# An antibody interface with TusA

The target is the sulfur carrier protein TusA from *Histophilus somni*. The site considered here spans a helical surface, a neighboring loop and part of a strand, and the binder is an antibody Fv. No experimental measurements are involved; all structures and binding effects are computational predictions.

Target sequence: MTDIIVTQTLNTIGLRCPEPIMLLRKKIRHMQEGETLLILADDPATTRDIPSFCQFMDHNLLKSDLENTPFKYWIKKGK

Starting design: VH: EVQLVQSGAEVKKPGESLKISCKGSGYSFAGNWIAWVRQMPGKGLEWMGMIFPSTSDTRYSPSFQGQVTISADKSITTAYLQWSSLKASDTAMYYCARDNPLSLIPLDYWGQGTLVTVSS VL: DIVMTQTPLSSPVTLGQPASISCRSSQSLLNMFEMQMLSWLQQRPGQPPRLLIYKASDRFSGVPDRFSGSGAGTDFTLKISRVEAEDVGVYYCMQDVQDPPTFGGGTKVEIK

Binder residues carry the prefix H: for the heavy chain or L: for the light chain, and residues without a prefix belong to TusA. Numbering runs sequentially along each chain and follows no antibody convention. The helical part of the site comprises I21, P44, T47, R48, D49, P51, S52, F53, Q55 and F56. The loop runs from L66 to T69, and F71 lies in the strand. Each trial is compared with the parent sequence, meaning the best design up to that point.

## The neighborhood of L66, and CDR-L1

Trial 1 makes the substitution H:L102T in CDR-H3, and the prediction amounts to a neutral change. The leucine rests against S64 and L66, whereas the shorter, more polar threonine only grazes them, along with T47, P51 and L61. Elsewhere, H:T55 gains contact with P44. The leucine's packing seems to be worth little, and the parent sequence stays as it is.

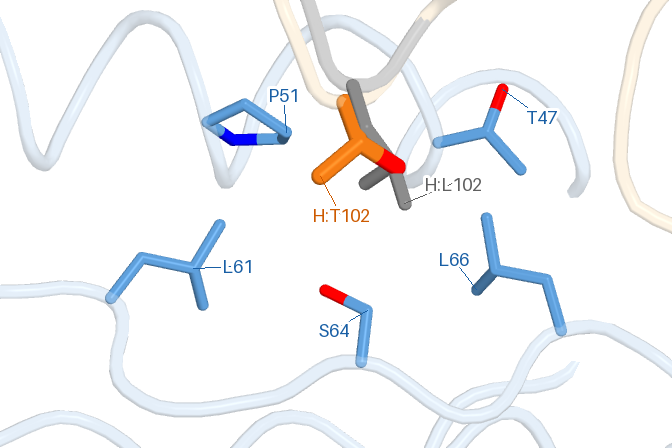
H:L102T near T47, P51, L61, S64 and L66, with the old side chain in gray, the new one in orange and target residues in blue. Only one of the repeated predictions is pictured each time, with dashes for its possible hydrogen bonds; the description keeps to bonds found in a majority of the models.

Trial 2 tests L:M37Q in CDR-L1, for which the model returns essentially unaltered binding. Neither methionine nor the similarly sized, polar glutamine keeps a lasting contact with TusA, which probably explains the indifference. H:W33 trades its hydrogen bond to T47 for packing against R48. The substitution is not carried forward.

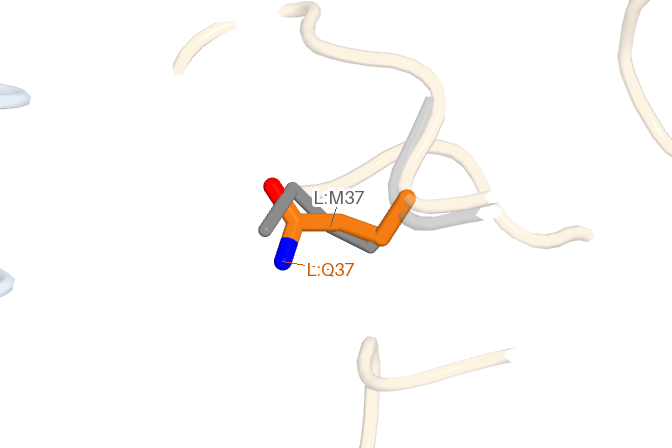
L:M37Q, with no target residue near enough to be drawn.

In trial 3, H:G31V in CDR-H1 makes the predicted interaction stronger than that of the parent sequence. Glycine has no side chain and only brushes L66, while valine packs against both L66 and E67. The neighboring H:A30 gives up its contact with E67, and L:F33 gains one with I21. The likely benefit is that a small branched side chain covers loop surface that glycine leaves open. H:G31V enters the parent sequence.

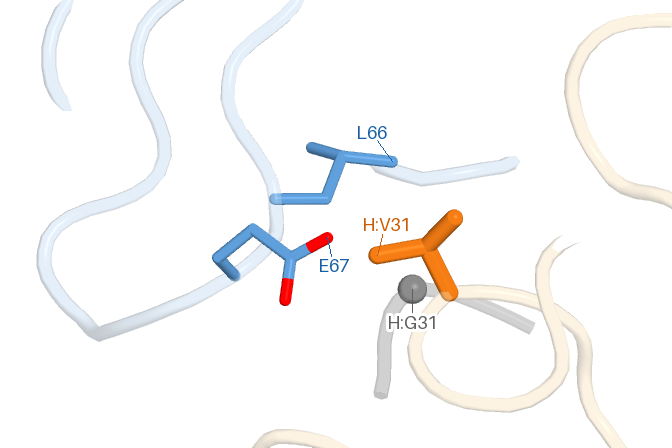
H:G31V beside L66 and E67.

Trial 4 repeats H:L102T on this new background, where it seems not to matter for predicted binding. Leucine's packing against S64 gives way to a glancing contact between threonine and P51. H:M50 and H:P101 now lie against R48, and H:R59 forms a salt bridge with D43, but L:D96 loses its salt bridge and backbone hydrogen bond with R48. These gains and losses may cancel, and the parent sequence is retained.

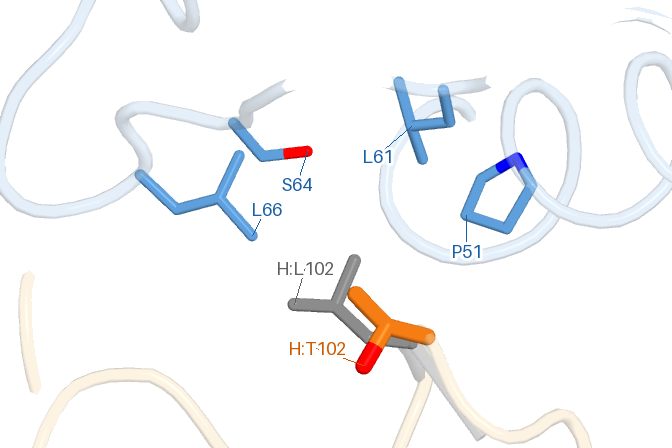
H:L102T with P51, L61, S64 and L66.

## Contacts across both chains

Trial 5 combines H:V31I/H:R59H/H:L104H/L:M32H, and predicted binding is far worse than that of the parent sequence. In the parent, H:V31 covers L66 and E67, H:R59 skims D43 and P44, H:L104 sits against P51, S52 and Q55, and L:M32 meets I21. The variant cannot be placed reliably on TusA, so its contacts are unknown. Replacing two nonpolar packing residues with the more polar histidine is a plausible cause, but no single substitution can be blamed. None is kept.

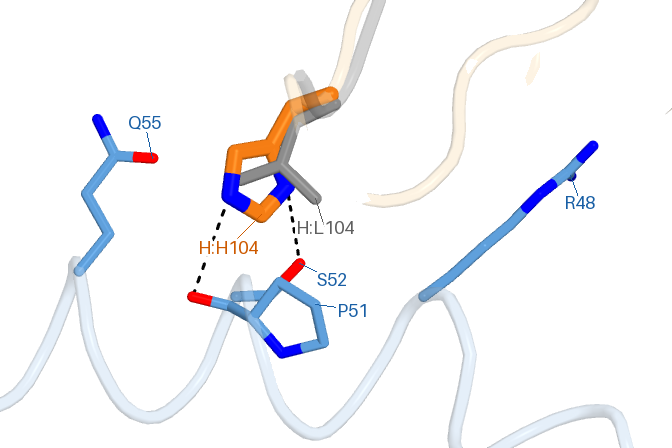
H:L104H with R48, P51, S52 and Q55.

For trial 6, the model suggests that H:V31G/H:T55I/H:D57S/L:M32K leaves recognition of the target about the same. Returning to glycine at H:31 removes the packing against L66 and E67. In CDR-H2, isoleucine at H:55 keeps threonine's contact with F71 and adds P44, while serine at H:57 touches P44 as aspartate does. Lysine at L:32 exchanges methionine's contact with I21 for a salt bridge to D49. Nearby, L:F33 loses I21 and D49, and L:M35 loses Q55.

Since trial 3 favors valine over glycine, something else in this set may offset the reversal. A neutral combination need not consist of neutral parts. The parent sequence is unchanged.

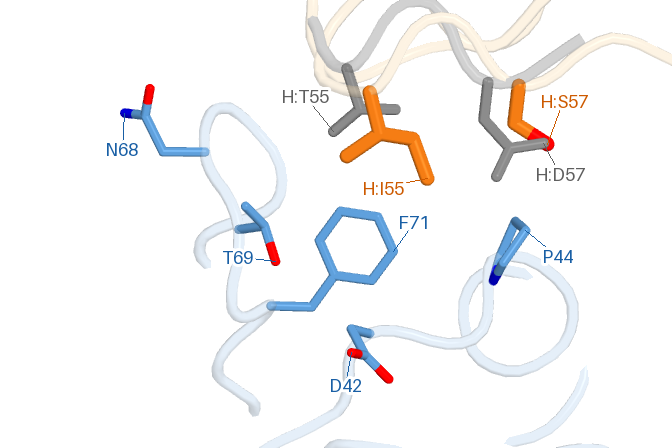
H:T55I/H:D57S among D42, P44, N68, T69 and F71.

## The helical face at S52 and Q55

Trial 7 introduces L:M35S in CDR-L1, a predicted setback. Methionine's long, flexible side chain lies against S52 and Q55, whereas serine makes no stable contact with the target. Serine is probably too short to reach the helix, and a new salt bridge between H:R59 and D43 evidently does not make up the loss. Methionine stays.

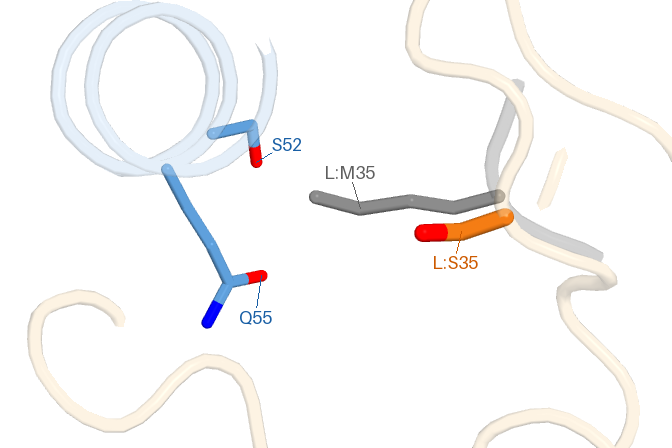
L:M35S opposite S52 and Q55.

Trial 8 tries L:M35H, and the model reports impaired binding. Histidine does reach the helix and forms a hydrogen bond to Q55, but methionine's packing against S52 and Q55 disappears. H:R59 again pairs with D43, and L:D96 gains packing against R48. Together with the serine result, this suggests that the position rewards nonpolar coverage. A hydrogen bond at a protein surface often gains little, because both partners must first give up bonds to water. The substitution is discarded.

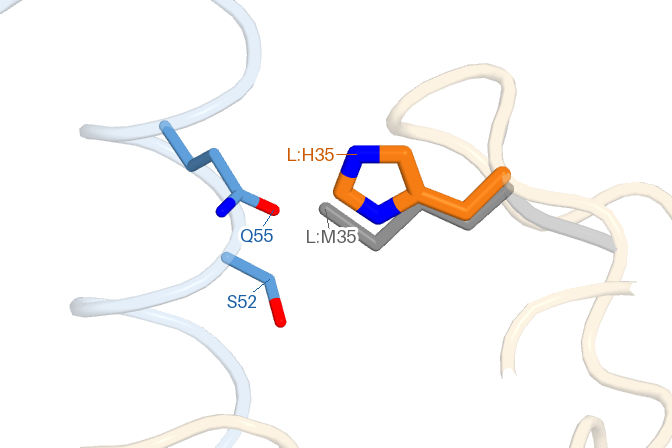
L:M35H opposite S52 and Q55.

In trial 9, H:L104W in CDR-H3 makes the computed interaction weaker relative to the parent sequence. Leucine fits against P51, S52 and Q55. Tryptophan instead packs against R48 and S52, with hydrogen bonds to S52 and the backbone of R48. Meanwhile, Q55 loses its packing with L:M35 and its hydrogen bond with L:K55, and T47 loses its hydrogen bond with H:W33. The bulky indole appears to make its own contacts at its neighbors' expense. Leucine is retained.

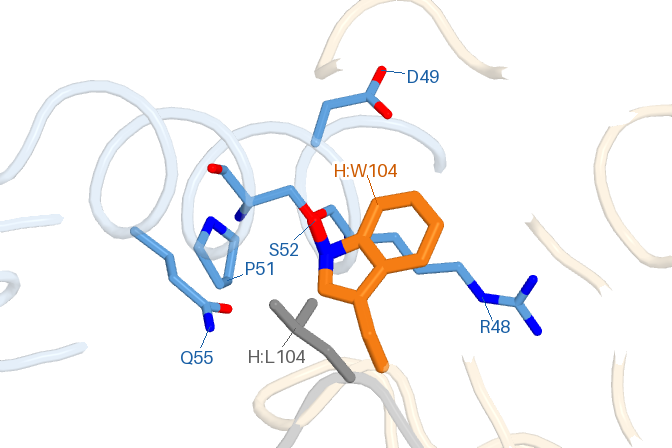
H:L104W with R48, D49, P51, S52 and Q55.

## The L66–F71 segment and R48

Trial 10 tests H:T55I alone, and it seems to help predicted binding. Threonine contacts F71, while isoleucine extends that contact to N68 and T69. Both side chains branch at the beta carbon, but isoleucine replaces the hydroxyl with a larger nonpolar group, which probably fits better where loop meets strand. The gain comes even though L:D96 loses its salt bridge and backbone hydrogen bond with R48. H:T55I joins the parent sequence, and in hindsight it may have supplied the compensation in trial 6.

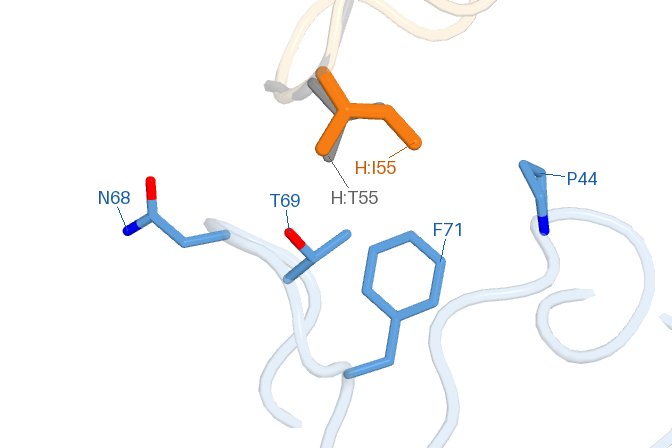
H:T55I with P44, N68, T69 and F71.

After H:V31T in trial 11, modelled binding is on par with that of the parent sequence. Threonine has nearly the shape of valine and lies against the same residues, L66 and E67, so filling this space seems to matter more than being strictly nonpolar. L:D96 regains its backbone hydrogen bond to R48, while H:I55 loses T69 and H:D99 loses a salt bridge with R48. Valine remains in place.

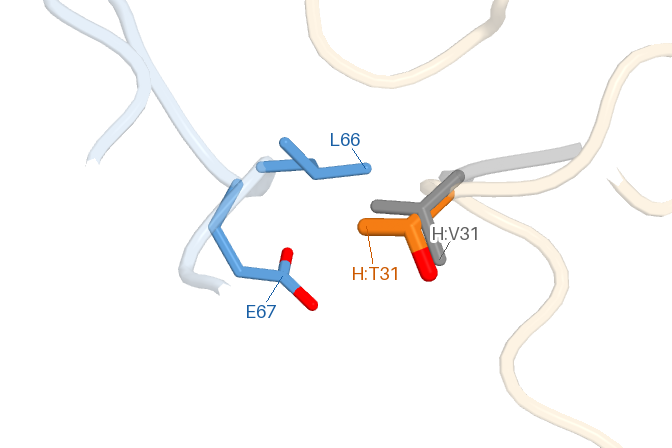
H:V31T beside L66 and E67.

For trial 12, the model suggests that H:P101R/H:L102T/H:S103A/L:M37Q greatly enhances recognition of the target. Proline at H:101 rests on T47, whereas arginine lies against R48, bringing two positive charges close together. Threonine at H:102 replaces packing against S64 with light contacts to T47, P51 and L66. Neither serine nor alanine at H:103 engages the target consistently, and glutamine at L:37 just reaches R48, where methionine has no lasting contact. R48 also changes partners, losing its salt bridge with H:D99 and recovering both the salt bridge and the backbone hydrogen bond with L:D96.

These contacts do not readily explain so large a gain. Arginine side chains can stack despite their charge, especially with a carboxylate nearby, and removing proline may let CDR-H3 settle differently. H:L102T and L:M37Q are each neutral on earlier backgrounds, but the other substitutions are never tested alone, so the credit belongs to the set. All four are carried forward.

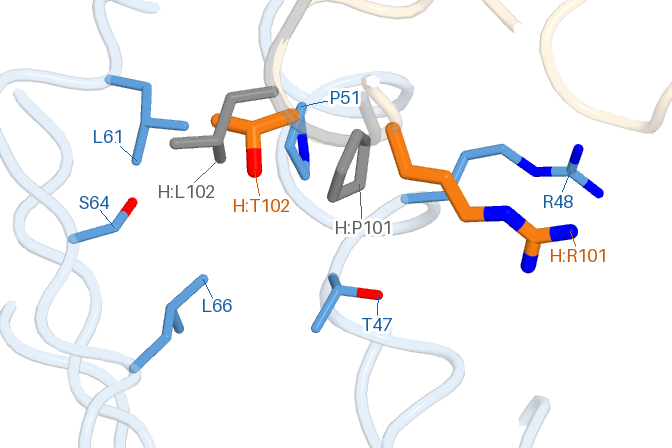
H:P101R/H:L102T with T47, R48, P51, L61, S64 and L66.

## The aromatic contacts and their neighbors

Trial 13 makes L:E34F in CDR-L1, which is computed to be a neutral change. Glutamate and phenylalanine both lie against F56, and H:T102 gains contact with T47. Pairing two aromatic rings can be favorable, but here it apparently offers no more than glutamate's side chain already does. The parent sequence stands.

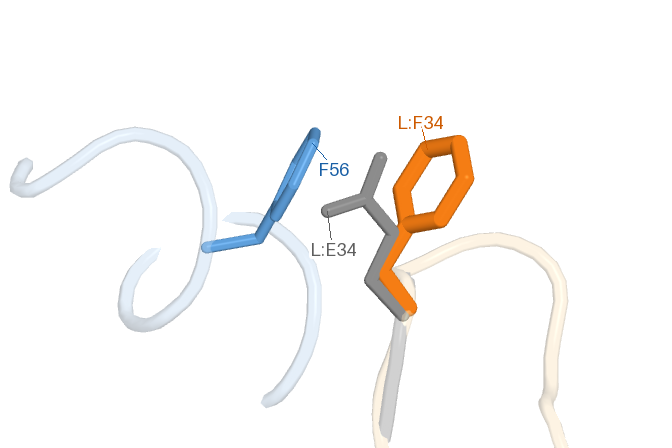
L:E34F next to F56.

Trial 14 combines H:W33L/H:F52I/L:F33G/L:M35Y, for which the model returns severely impaired binding. In the parent, H:W33 covers P44 and hydrogen-bonds to T47, and H:F52 lies against T47, L66 and F71. L:F33 nestles among I21, D49, S52, F53 and F56, with L:M35 against S52 and Q55. No trustworthy arrangement of the new complex emerges. Removing three aromatic side chains probably strips away much of the packing, and tyrosine may fit poorly in methionine's place, but the individual effects cannot be separated. The set is rejected.

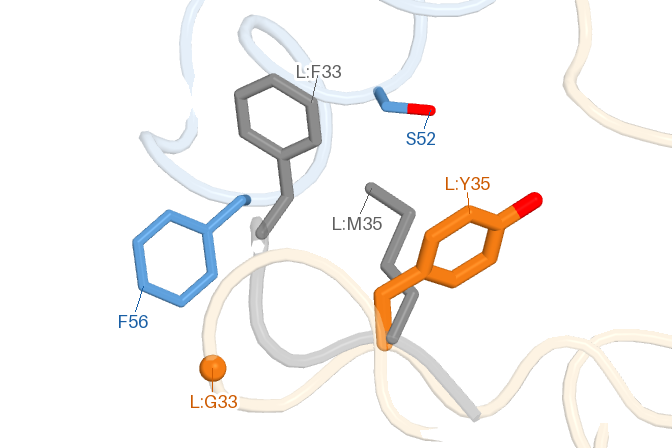
L:F33G/L:M35Y near S52 and F56, with the old binder laid onto the new pose.

In trial 15, H:V31T makes the predicted interaction neither stronger nor weaker than that of the current parent sequence. Threonine again preserves valine's contacts with L66 and E67, this time with no changes elsewhere. Agreement on two backgrounds supports the view that shape is what counts here. Valine is kept.

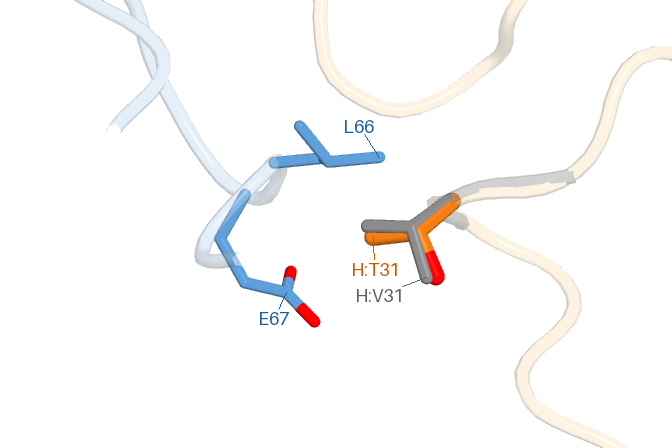
H:V31T against L66 and E67.

Trial 16 introduces L:E34V, which seems to make no difference to predicted binding. Valine contacts F56 just as glutamate does. With acidic, aromatic and small aliphatic side chains performing alike, this position appears permissive. The substitution is not adopted.

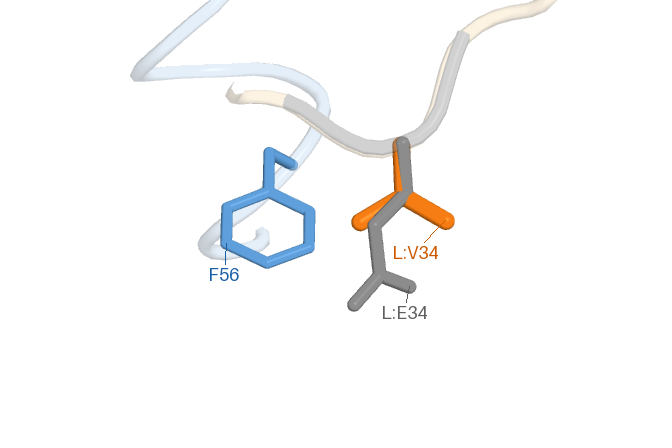
L:E34V next to F56.

## The interface as a whole

The best design carries H:G31V/H:T55I/H:P101R/H:L102T/H:S103A/L:M37Q and is predicted to bind far better than the starting design, with a confidently modelled interface.

Final sequence: VH: EVQLVQSGAEVKKPGESLKISCKGSGYSFAVNWIAWVRQMPGKGLEWMGMIFPSISDTRYSPSFQGQVTISADKSITTAYLQWSSLKASDTAMYYCARDNRTALIPLDYWGQGTLVTVSS VL: DIVMTQTPLSSPVTLGQPASISCRSSQSLLNMFEMQQLSWLQQRPGQPPRLLIYKASDRFSGVPDRFSGSGAGTDFTLKISRVEAEDVGVYYCMQDVQDPPTFGGGTKVEIK

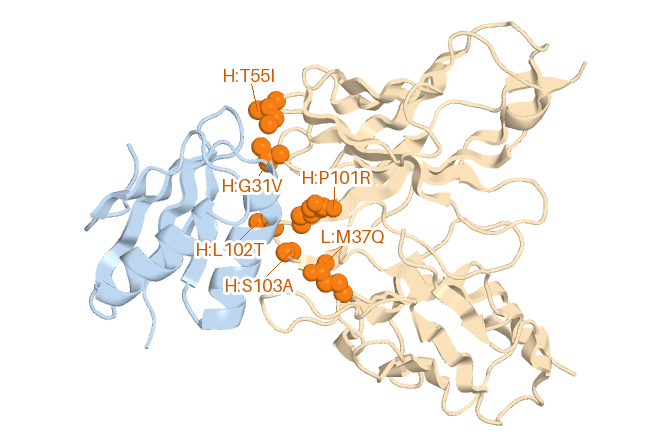
The whole final complex, with TusA in pale blue, the binder in pale orange and side chains that differ from the start as orange spheres.

Along the target's loop and strand, the predictions favor branched side chains that add packing: valine or threonine at H:31 against L66 and E67, and isoleucine at H:55 against N68, T69 and F71. On the helix at S52 and Q55, they favor nonpolar side chains of moderate size, namely H:L104 and L:M35. Around R48, they favor H:R101, H:T102, H:A103 and L:Q37 as a group, with L:D96 supplying the opposite charge.

The aromatic residues H:W33, H:F52 and L:F33 make broad modelled contacts and appear worth preserving, although they are only ever replaced together. Hydrogen bonds from H:S54 to the L66 backbone and from L:K55 to Q55 accompany this packing, while L:34 tolerates varied chemistry beside F56.

The predictions disfavor glycine at H:31, serine or histidine at L:35, tryptophan at H:104, and the combined replacements of packing residues in trials 5 and 14. On the helical face in particular, they favor keeping the existing nonpolar fit over trading it for new hydrogen bonds.